Interviewer: The target is a bulb-type lectin domain-containing protein from Mucilaginibacter: MRYTIDLNKITLANGYSIEFNYKIKKTLTVHDVVIIVIDPPYDVIYNYNVFAISLTGDFLWRIGEIGSYCWESDHCPYVEAIVNENHELVLFNWCDTAVIVNYQTGQVIRTYQTK

The starting antibody Fv, numbered sequentially along each chain, is: VH: QVQLQQSDAELVKPGASVKISCKASGYTLTKYSIHWVKQKPEQGLEWIGYIRLSDGYTKYNEKFKGKATLTADKSSSTAYMQLNSLTSEDSAVYFCKMGDLHYWGQGTTLTVSS VL: DIVMTQSQKFMSTSLGNRVSVTCKASQNIFRELAWFQQKPGQSPKTLIYSASKRFSGVPDRFTGSGSGTDFTLTINNVQSEDLAEYFCQQTMLVPLTFGGGTKLEIK

A model of the two together, with the target as the first chain:
């Protein structure tokens, strides 16, 4: 067991814990990087809701902008994260966009529409 | 427009409890978090905690665990903060706010004096 | 806890000038920072969220910048109604800590 999740809180194997402002929706471990998808509040636009931490709790990156597929005024948070058959980290937002991300740096590599 | 209306100022004795209310109009409380913030005269702001109405989750600043209890009544769109075992250090203005960044209530002044 | 430091407790400026209020976080908070204005005798009002996004109804002479640990609220063309105290707050990790505040005086 590398970590445990309790609502807003992630507790790592070394006993270190991080407690986010918002509930953790999903986690995914890619090699030694923990990808954390936050469940954003309804009352703000919070579309960059994905963080990456090390197994010791160091923040590595936060997902950045993806260009013209999503309006700043739209509620398009990420809702899912997977590793695809090509071993790529893929994030899916609420606005039908898939985002392929470098798991080490958080750099957006490419995007595509899912509908 | 969203408005947050807080209950009137309170003058209470040490050792008592008080329950401060925060009523929302124009929005449904069940969709938002209500945060509570303390401000003593000539001092900064301290975050007390929040209640998330979608699932009933509450989170407190460790400094306020045991001091403050956050509740809400969905049917009346009202959030409450109860403060227990009051001392003069609890004398302050208390604010509610909807969400992290949006609307603030007008504040409730609490005076604890013997 | 993440410590938010506003190193300047008081600032003085003149009408029409530009002023910058700074805020430093004790660890990387990316862009999870809000700015609030509190005028004497009033409740705080949100100016900026996500480091640089203006809240509805905030004049465009208020701008936020920075990421990571160093953040700035800039007030261009300072007006008499900008007499207030300005607070930053990190919104990433519980407890959601505030800076100590910066009081702006207008000569």
């Amino acid at each position: 067991m590398r970590y445990t999740i309790d609502l807003n809180k992630i507790t790592l194997a070394n006993g270190y814990s991080i407690e986010f402002n918002y509930k953790i929706k999903k986690t995914l471990t890619v090699h030694d990087v923990v990808i954390i998808v936050i469940d954003p509040p309804y009352d703000v636009i919070y579309n960059y809701n994905v963080f990456a931490i090390s197994l010791t709790g160091d923040f590595l990156w936060r997902i950045g902008e993806i260009g013209s597929y999503c309006w700043e005024s739209d509620h398009c948070p990420y809702v899912e994260a997977i590793v695809n058959e090509n071993h790529e980290l893929v994030l899916f937002n609420w606005c039908d966009t898939a985002v392929i991300v470098n798991y080490q740096t958080g750099q957006v590599i490419r995007t595509y529409q899912t509908k | 427009q969203v408005q947050l209306q807080q209950s009137d100022a309170e003058l209470v004795k040490p050792g008592a409890s008080v329950k401060i209310s925060c009523k929302a109009s124009g929005y449904t409380l069940t969709k938002y978090s209500i945060h509570w913030v303390k401000q003593k005269p000539e001092q900064g702001l301290e975050w007390i905690g929040y209640i998330r109405l979608s699932d009933g989750y509450t989170k407190y600043n460790e400094k306020f665990k045991g001091k403050a209890t956050l509740t809400a009544d969905k049917s009346s769109s009202t959030a409450y903060m109860q403060l227990n075992s009051l001392t003069s250090e609890d004398s302050a203005v208390y604010f509610c706010k909807m969400g992290d960044l949006h609307y603030w209530g007008q504040g409730t002044t609490l005076t604890v004096s013997s | 806890d993440i410590v938010m430091t506003q190193s300047q407790k008081f600032m003085s400026t003149s009408l029409g000038n530009r002023v910058s209020v700074t805020c430093k976080a004790s660890q990387n908070i990316f862009r999870e920072l809000a700015w609030f204005q509190q005028k004497p005798g009033q409740s705080p009002k949100t100016l900026i969220y996500s480091a640089s996004k203006r809240f509805s109804g905030v004049p465009d002479r208020f701008t936020g910048s920075g990421s990571g640990t160093d953040f700035t609220l800039t007030i261009n063309n300072v007006q008499s109604e900008d007499l207030a105290e300005y607070f930053c707050q990190q919104t990433m990790l519980v407890p959601l800590t505030f800076g100590g505040g910066t009081k702006l005086e207008i000569k």

Designer: All structures and changes in binding here are predictions, not laboratory measurements.

Interviewer: The first step is light L93I. What does that leucine touch?

Designer: It sits in CDR-L3, against the target's I18, F20 and F59. The variant ranks lower, with no reliable pose, so we keep the starting design. Isoleucine is just as hydrophobic but branches closer to the backbone, which suggests that shape matters here.

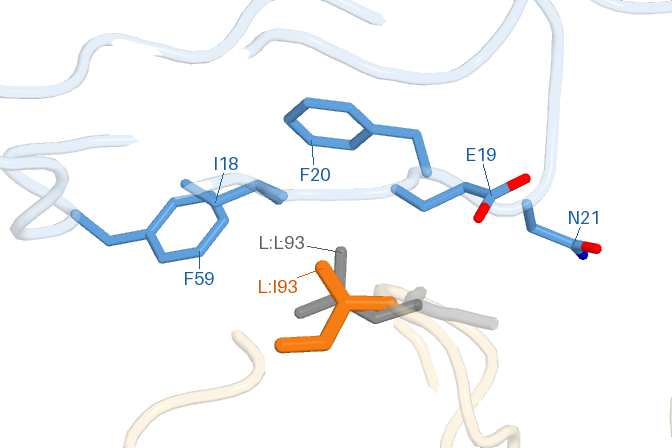
Light L93I beside the target's I18, F20 and F59, with the old side chain gray, the new one orange and target residues blue. In every panel, a dashed line is a polar contact in that particular model; the text goes by what most predictions agree on, which may be fewer bonds.

Interviewer: What about heavy Y32N + light F30T + light V94S?

Designer: Heavy Y32 rests on the target's D43, light F30 on its F51, F59, W61 and R62, and light V94 on its E19. The combination is predicted to be very harmful, and its placement is uncertain. Smaller, polar side chains probably give up too much packing, though I can't single one out.

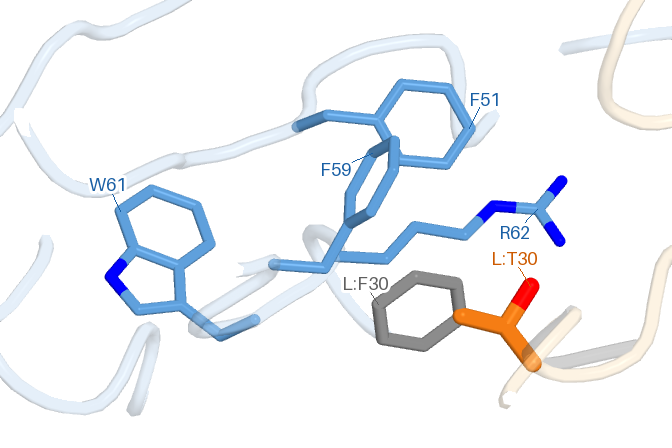
Light F30T near the target's F51, F59, W61 and R62, with the variant laid onto the earlier pose.

Interviewer: And light V94I alone?

Designer: This CDR-L3 valine packs against the target's E19, and their backbones share a hydrogen bond. The change ranks far higher and gives us a new working design. Isoleucine keeps both interactions and also reaches the target's F20 and N21, while heavy K59 gains contact with the target's N8. The extra carbon likely fills spare room without disturbing the backbone pairing.

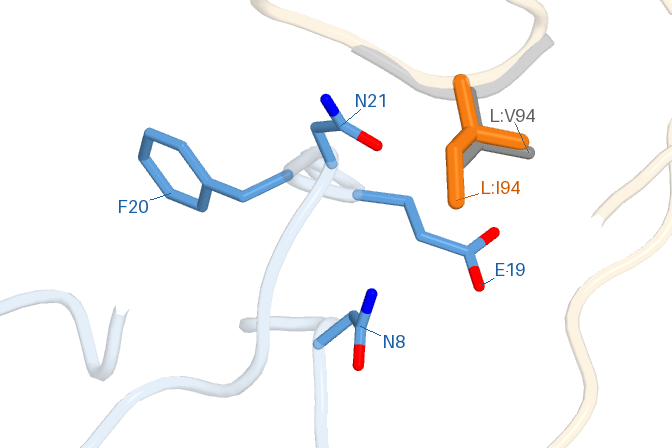
Light V94I with the target's N8, E19, F20 and N21.

Interviewer: In the same loop, how does light T91Q fare?

Designer: Light T91 hydrogen-bonds through its backbone to the target's N21. Glutamine ranks lower, so threonine stays. The bond survives, and the contacts don't explain the drop.

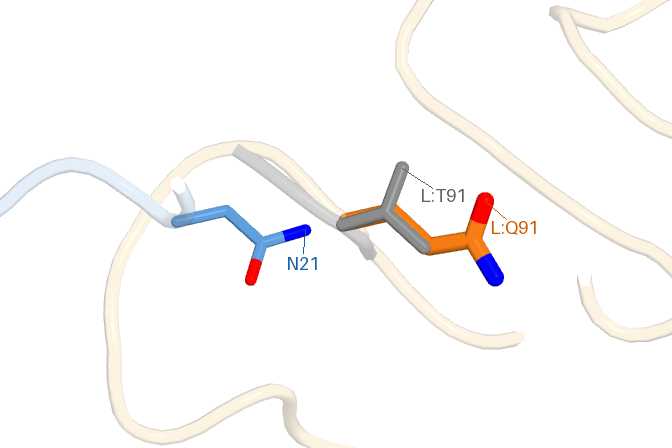
Light T91Q beside the target's N21.

Interviewer: Next comes heavy Y50W + light L93F.

Designer: In the working design, heavy Y50 in CDR-H2 hydrogen-bonds to the target's N8 and to the backbone of its N21. Light L93 lies against the target's I18, F20 and F59. The pair ranks far lower, and no convincing complex emerges. Tryptophan lacks tyrosine's hydroxyl and phenylalanine may crowd the leucine's site, so either could be responsible.

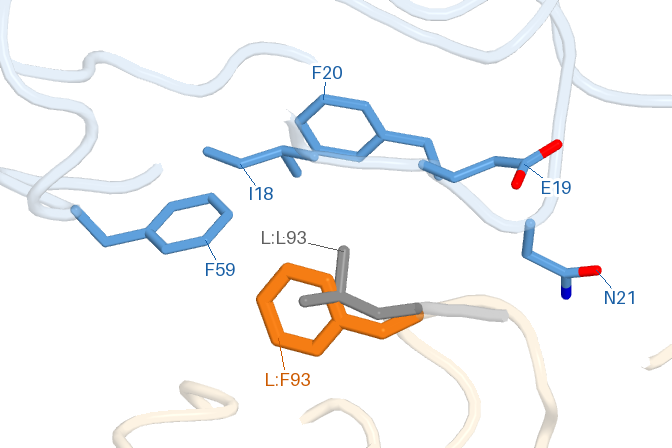
Light L93F near the target's I18, F20 and F59, with the variant laid onto the earlier pose.

Interviewer: What happens with heavy Y32R + heavy Y50T + light E32Q?

Designer: Heavy Y32 touches the target's D43, and heavy Y50 bonds to its N8 and N21. Light E32, in CDR-L1, hydrogen-bonds to the target's Y46 and forms a salt bridge with its R62. The prediction is that this is very harmful, with no dependable pose. Glutamine cannot make the salt bridge and threonine has much less reach than tyrosine, but the step doesn't separate their effects.

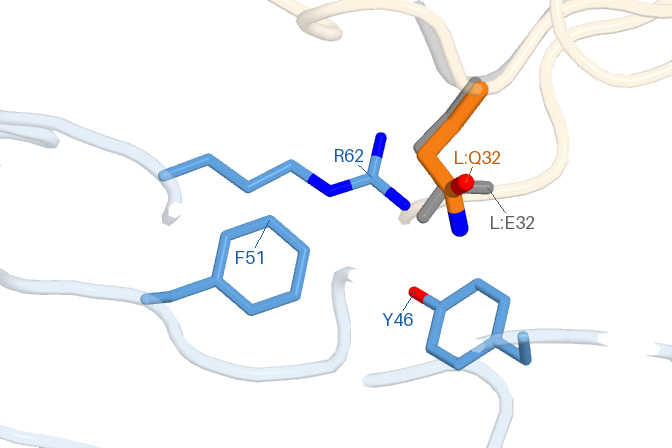
Light E32Q near the target's Y46, F51 and R62, with the variant laid onto the earlier pose.

Interviewer: Suppose the only change is light F30D.

Designer: That CDR-L1 ring lies against the target's F51, F59, W61 and R62. With aspartate the design ranks far lower and has no clear placement. An acid might seem a good partner for the arginine, but the rest of this patch is aromatic. It likely needs a broad nonpolar surface, which a small charged group cannot supply.

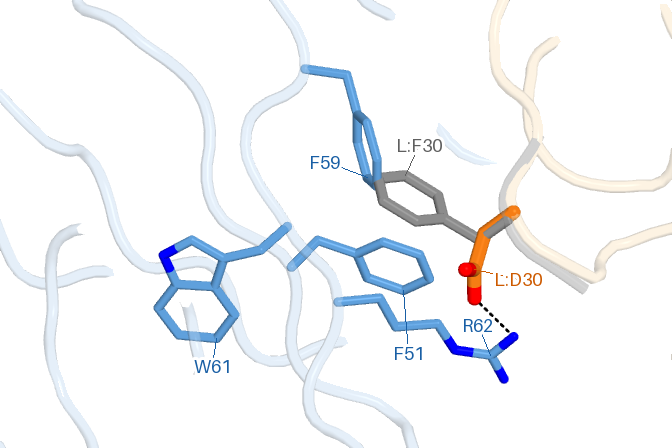
Light F30D with the target's F51, F59, W61 and R62.

Interviewer: And light F30A + light E32Y + light L93F?

Designer: Light F30 and L93 cover the target's hydrophobic surface around F59, while light E32 engages its Y46 and R62. These changes are predicted to be very harmful, and the pose shifts. Light A30 now meets the target's Y48, light Y32 lies along its I45 to Y48, and light F93 only grazes its N21 and R62. Heavy S33 gains hydrogen bonding to the target's D43, but heavy Y50 and K59 lose its N8. The new contacts apparently don't make up for leaving the aromatic patch.

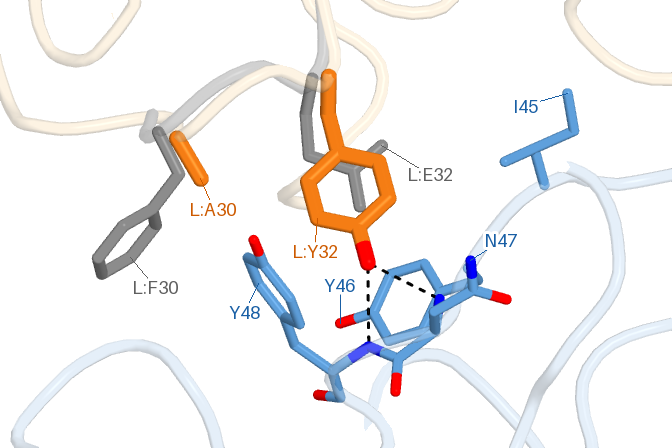
Light E32Y + light F30A near the target's I45, Y46, N47 and Y48, with the old binder laid onto the new pose.

Interviewer: How about heavy Y32H + light M92L?

Designer: Heavy Y32, in CDR-H1, packs on the target's D43. Light M92, in CDR-L3, touches the target's F51 and F59 and pairs backbone to backbone with its N21. This variant ranks higher and becomes the working design. Histidine keeps the packing and adds a hydrogen bond to D43, while leucine keeps methionine's contacts and also meets the target's F20. A donor beside an acid and a hydrophobe among aromatic rings are both plausible gains, so the credit stays with the pair.

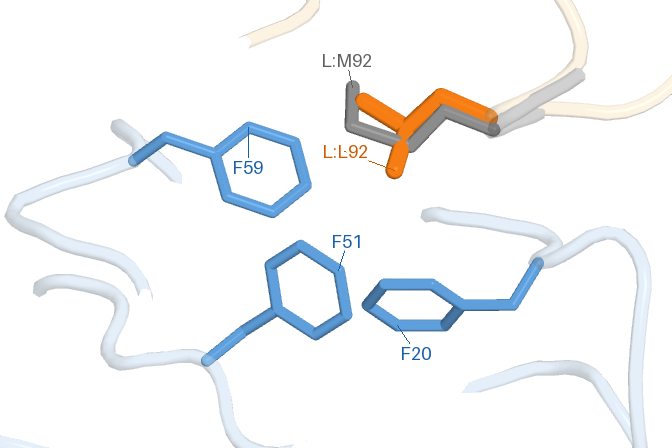
Light M92L with the target's F20, F51 and F59.

Interviewer: What does heavy K31G do?

Designer: It removes a CDR-H1 side chain that leans on the target's Y42, and it is predicted to be harmful. Glycine only brushes the target's P41. Elsewhere, light K53 gains packing on the target's E72, but light T91 loses its bond to the target's N21. Lost packing or a looser loop could account for the result.

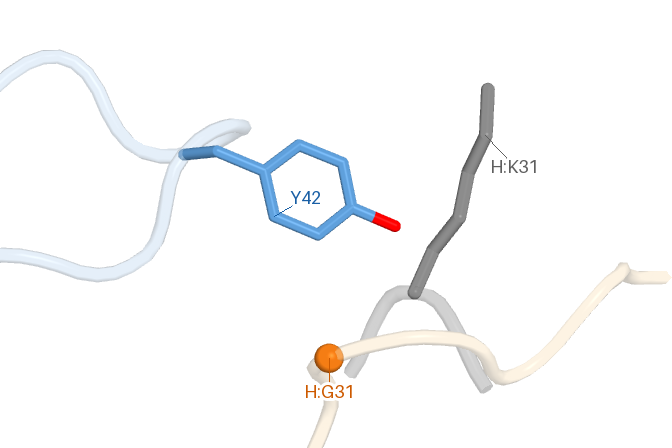
Heavy K31G beside the target's Y42.

Interviewer: Now take heavy R52Y + light I94V.

Designer: Heavy R52, in CDR-H2, sits close to another positive charge, the target's K23. Light I94 contacts the target's E19, F20 and N21. Together the changes rank lower. Tyrosine removes the like charge and packs on K23, but valine retreats to E19 alone. Given the earlier single change at light 94, I suspect the valine, and the tyrosine's own effect remains unknown.

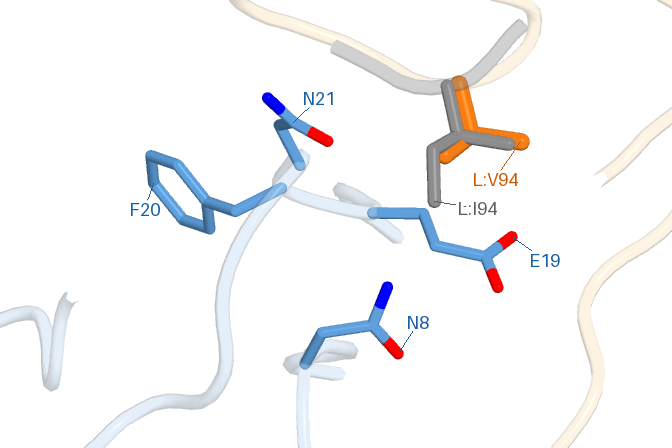
Light I94V with the target's N8, E19, F20 and N21.

Interviewer: What about heavy Y50L + heavy D100P + light E32D?

Designer: Heavy Y50 hydrogen-bonds to the target's N8 and N21, and heavy D100, in CDR-H3, to its N21 and Y22. Light E32 holds the target's Y46 and R62. The result ranks far below the working design. Leucine makes no lasting contact, and proline merely packs on Y22. Aspartate keeps the hydrogen bond and salt bridge, though not the packing on R62. The lost heavy-chain hydrogen bonds are the likelier cause, but no change is isolated.

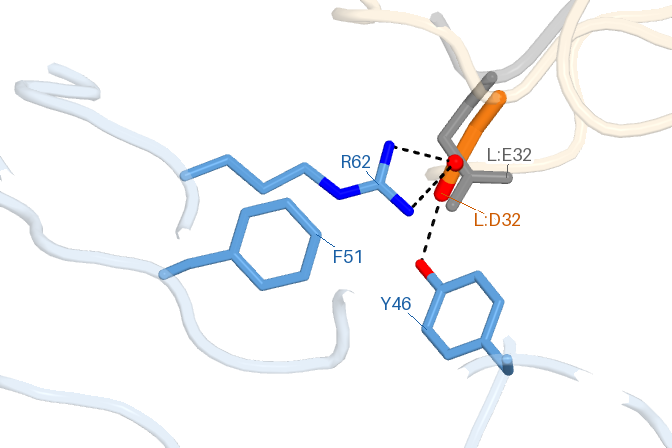
Light E32D with the target's Y46, F51 and R62.

Interviewer: And heavy T30V + heavy Y57Q + heavy D100K?

Designer: Heavy T30 has no stable contact with the target. Heavy Y57, in CDR-H2, packs on the target's L7 and hydrogen-bonds to its N8, and heavy D100 bonds to its N21 and Y22. This set is predicted to be harmful. Valine also stays clear of the target, glutamine keeps only L7, and lysine just packs on Y22. As with proline, losing the aspartate's hydrogen bonds may contribute.

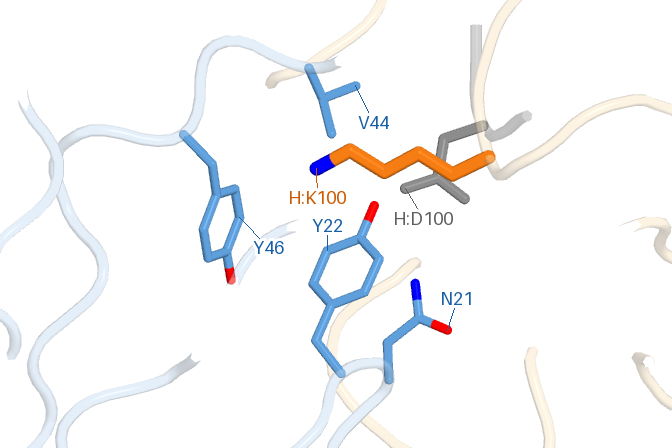
Heavy D100K with the target's N21, Y22, V44 and Y46.

Interviewer: How does light L92K come out?

Designer: The leucine sits among the target's F20, F51 and F59, with its backbone bonded to the target's N21. Lysine ranks far lower, and the pose becomes unreliable. Methionine and leucine both fit here, so the likely problem is burying a charge among nonpolar rings.

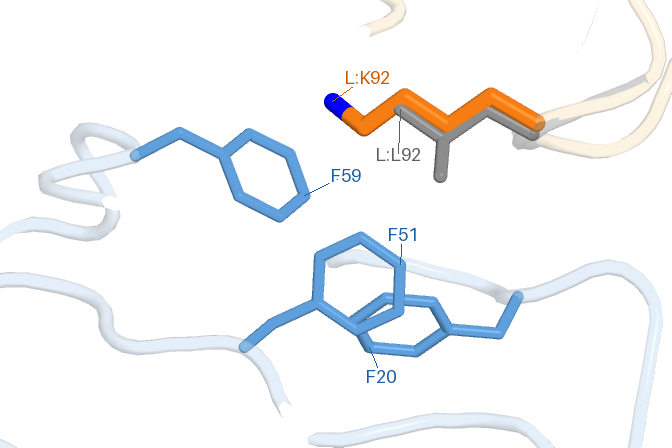
Light L92K near the target's F20, F51 and F59, with the variant laid onto the earlier pose.

Interviewer: What about heavy R52E + heavy Y57V + heavy H102G?

Designer: Heavy R52 still faces the target's K23, and heavy Y57 contacts its L7 and N8. Heavy H102, in CDR-H3, by now hardly touches the target's D43. The combination is predicted to be helpful and becomes the working design. Glutamate forms a salt bridge with K23, and heavy D55 joins in. Valine only skims L7 and K23, and glycine makes no lasting contact. Heavy K59 trades packing on the target's E19 for packing on its L7. Turning repulsion into attraction is the likeliest explanation, although the glutamate isn't tested alone.

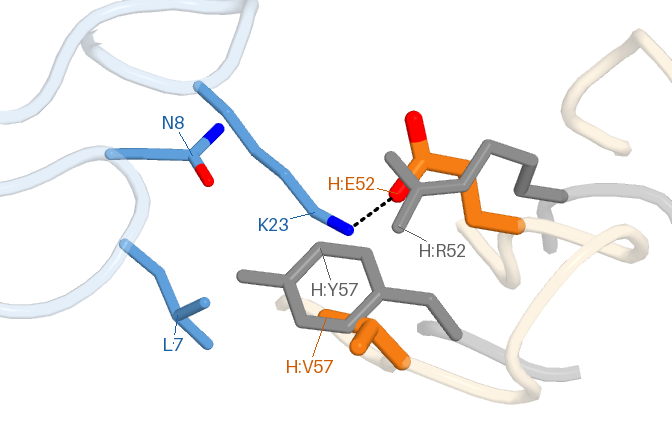
Heavy Y57V + heavy R52E with the target's L7, N8 and K23.

Interviewer: Which design is best overall?

Designer: That one, which ranks far higher than the start and has a confidently predicted interface. It carries heavy Y32H + R52E + Y57V + H102G and light M92L + V94I: VH: QVQLQQSDAELVKPGASVKISCKASGYTLTKHSIHWVKQKPEQGLEWIGYIELSDGVTKYNEKFKGKATLTADKSSSTAYMQLNSLTSEDSAVYFCKMGDLGYWGQGTTLTVSS VL: DIVMTQSQKFMSTSLGNRVSVTCKASQNIFRELAWFQQKPGQSPKTLIYSASKRFSGVPDRFTGSGSGTDFTLTINNVQSEDLAEYFCQQTLLIPLTFGGGTKLEIK

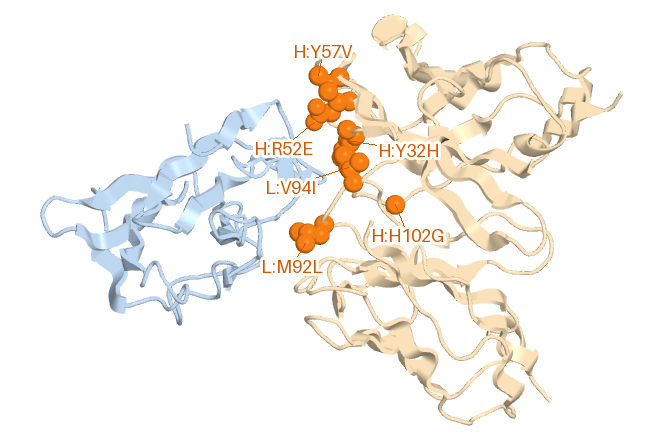
The whole final complex, with the target pale blue, the binder pale orange and side chains that differ from the start as orange spheres.

Interviewer: So what does this target want from a binder?

Designer: The predictions favor a close hydrophobic fit from the light chain. That means phenylalanine at light 30 against the target's F51, F59 and W61, and leucines at light 92 and 93 around its F59. Isoleucine at light 94 lies along the target's E19 to N21, where CDR-L3 also makes backbone hydrogen bonds.

Around that core they favor matched polar partners, though this evidence comes from combined changes. These are an acid at light 32 for the target's R62, acids at heavy 52 and 55 for its K23, and histidine at heavy 32 for its D43. Heavy Y50 supplies hydrogen bonds to the target's N8 and N21, and heavy D100 to its Y22.

They argue against charges at light 30 or 92, reshaping light L93, lengthening light T91 to glutamine and cutting heavy K31 back to glycine. A positive charge beside the target's K23 is probably best avoided too.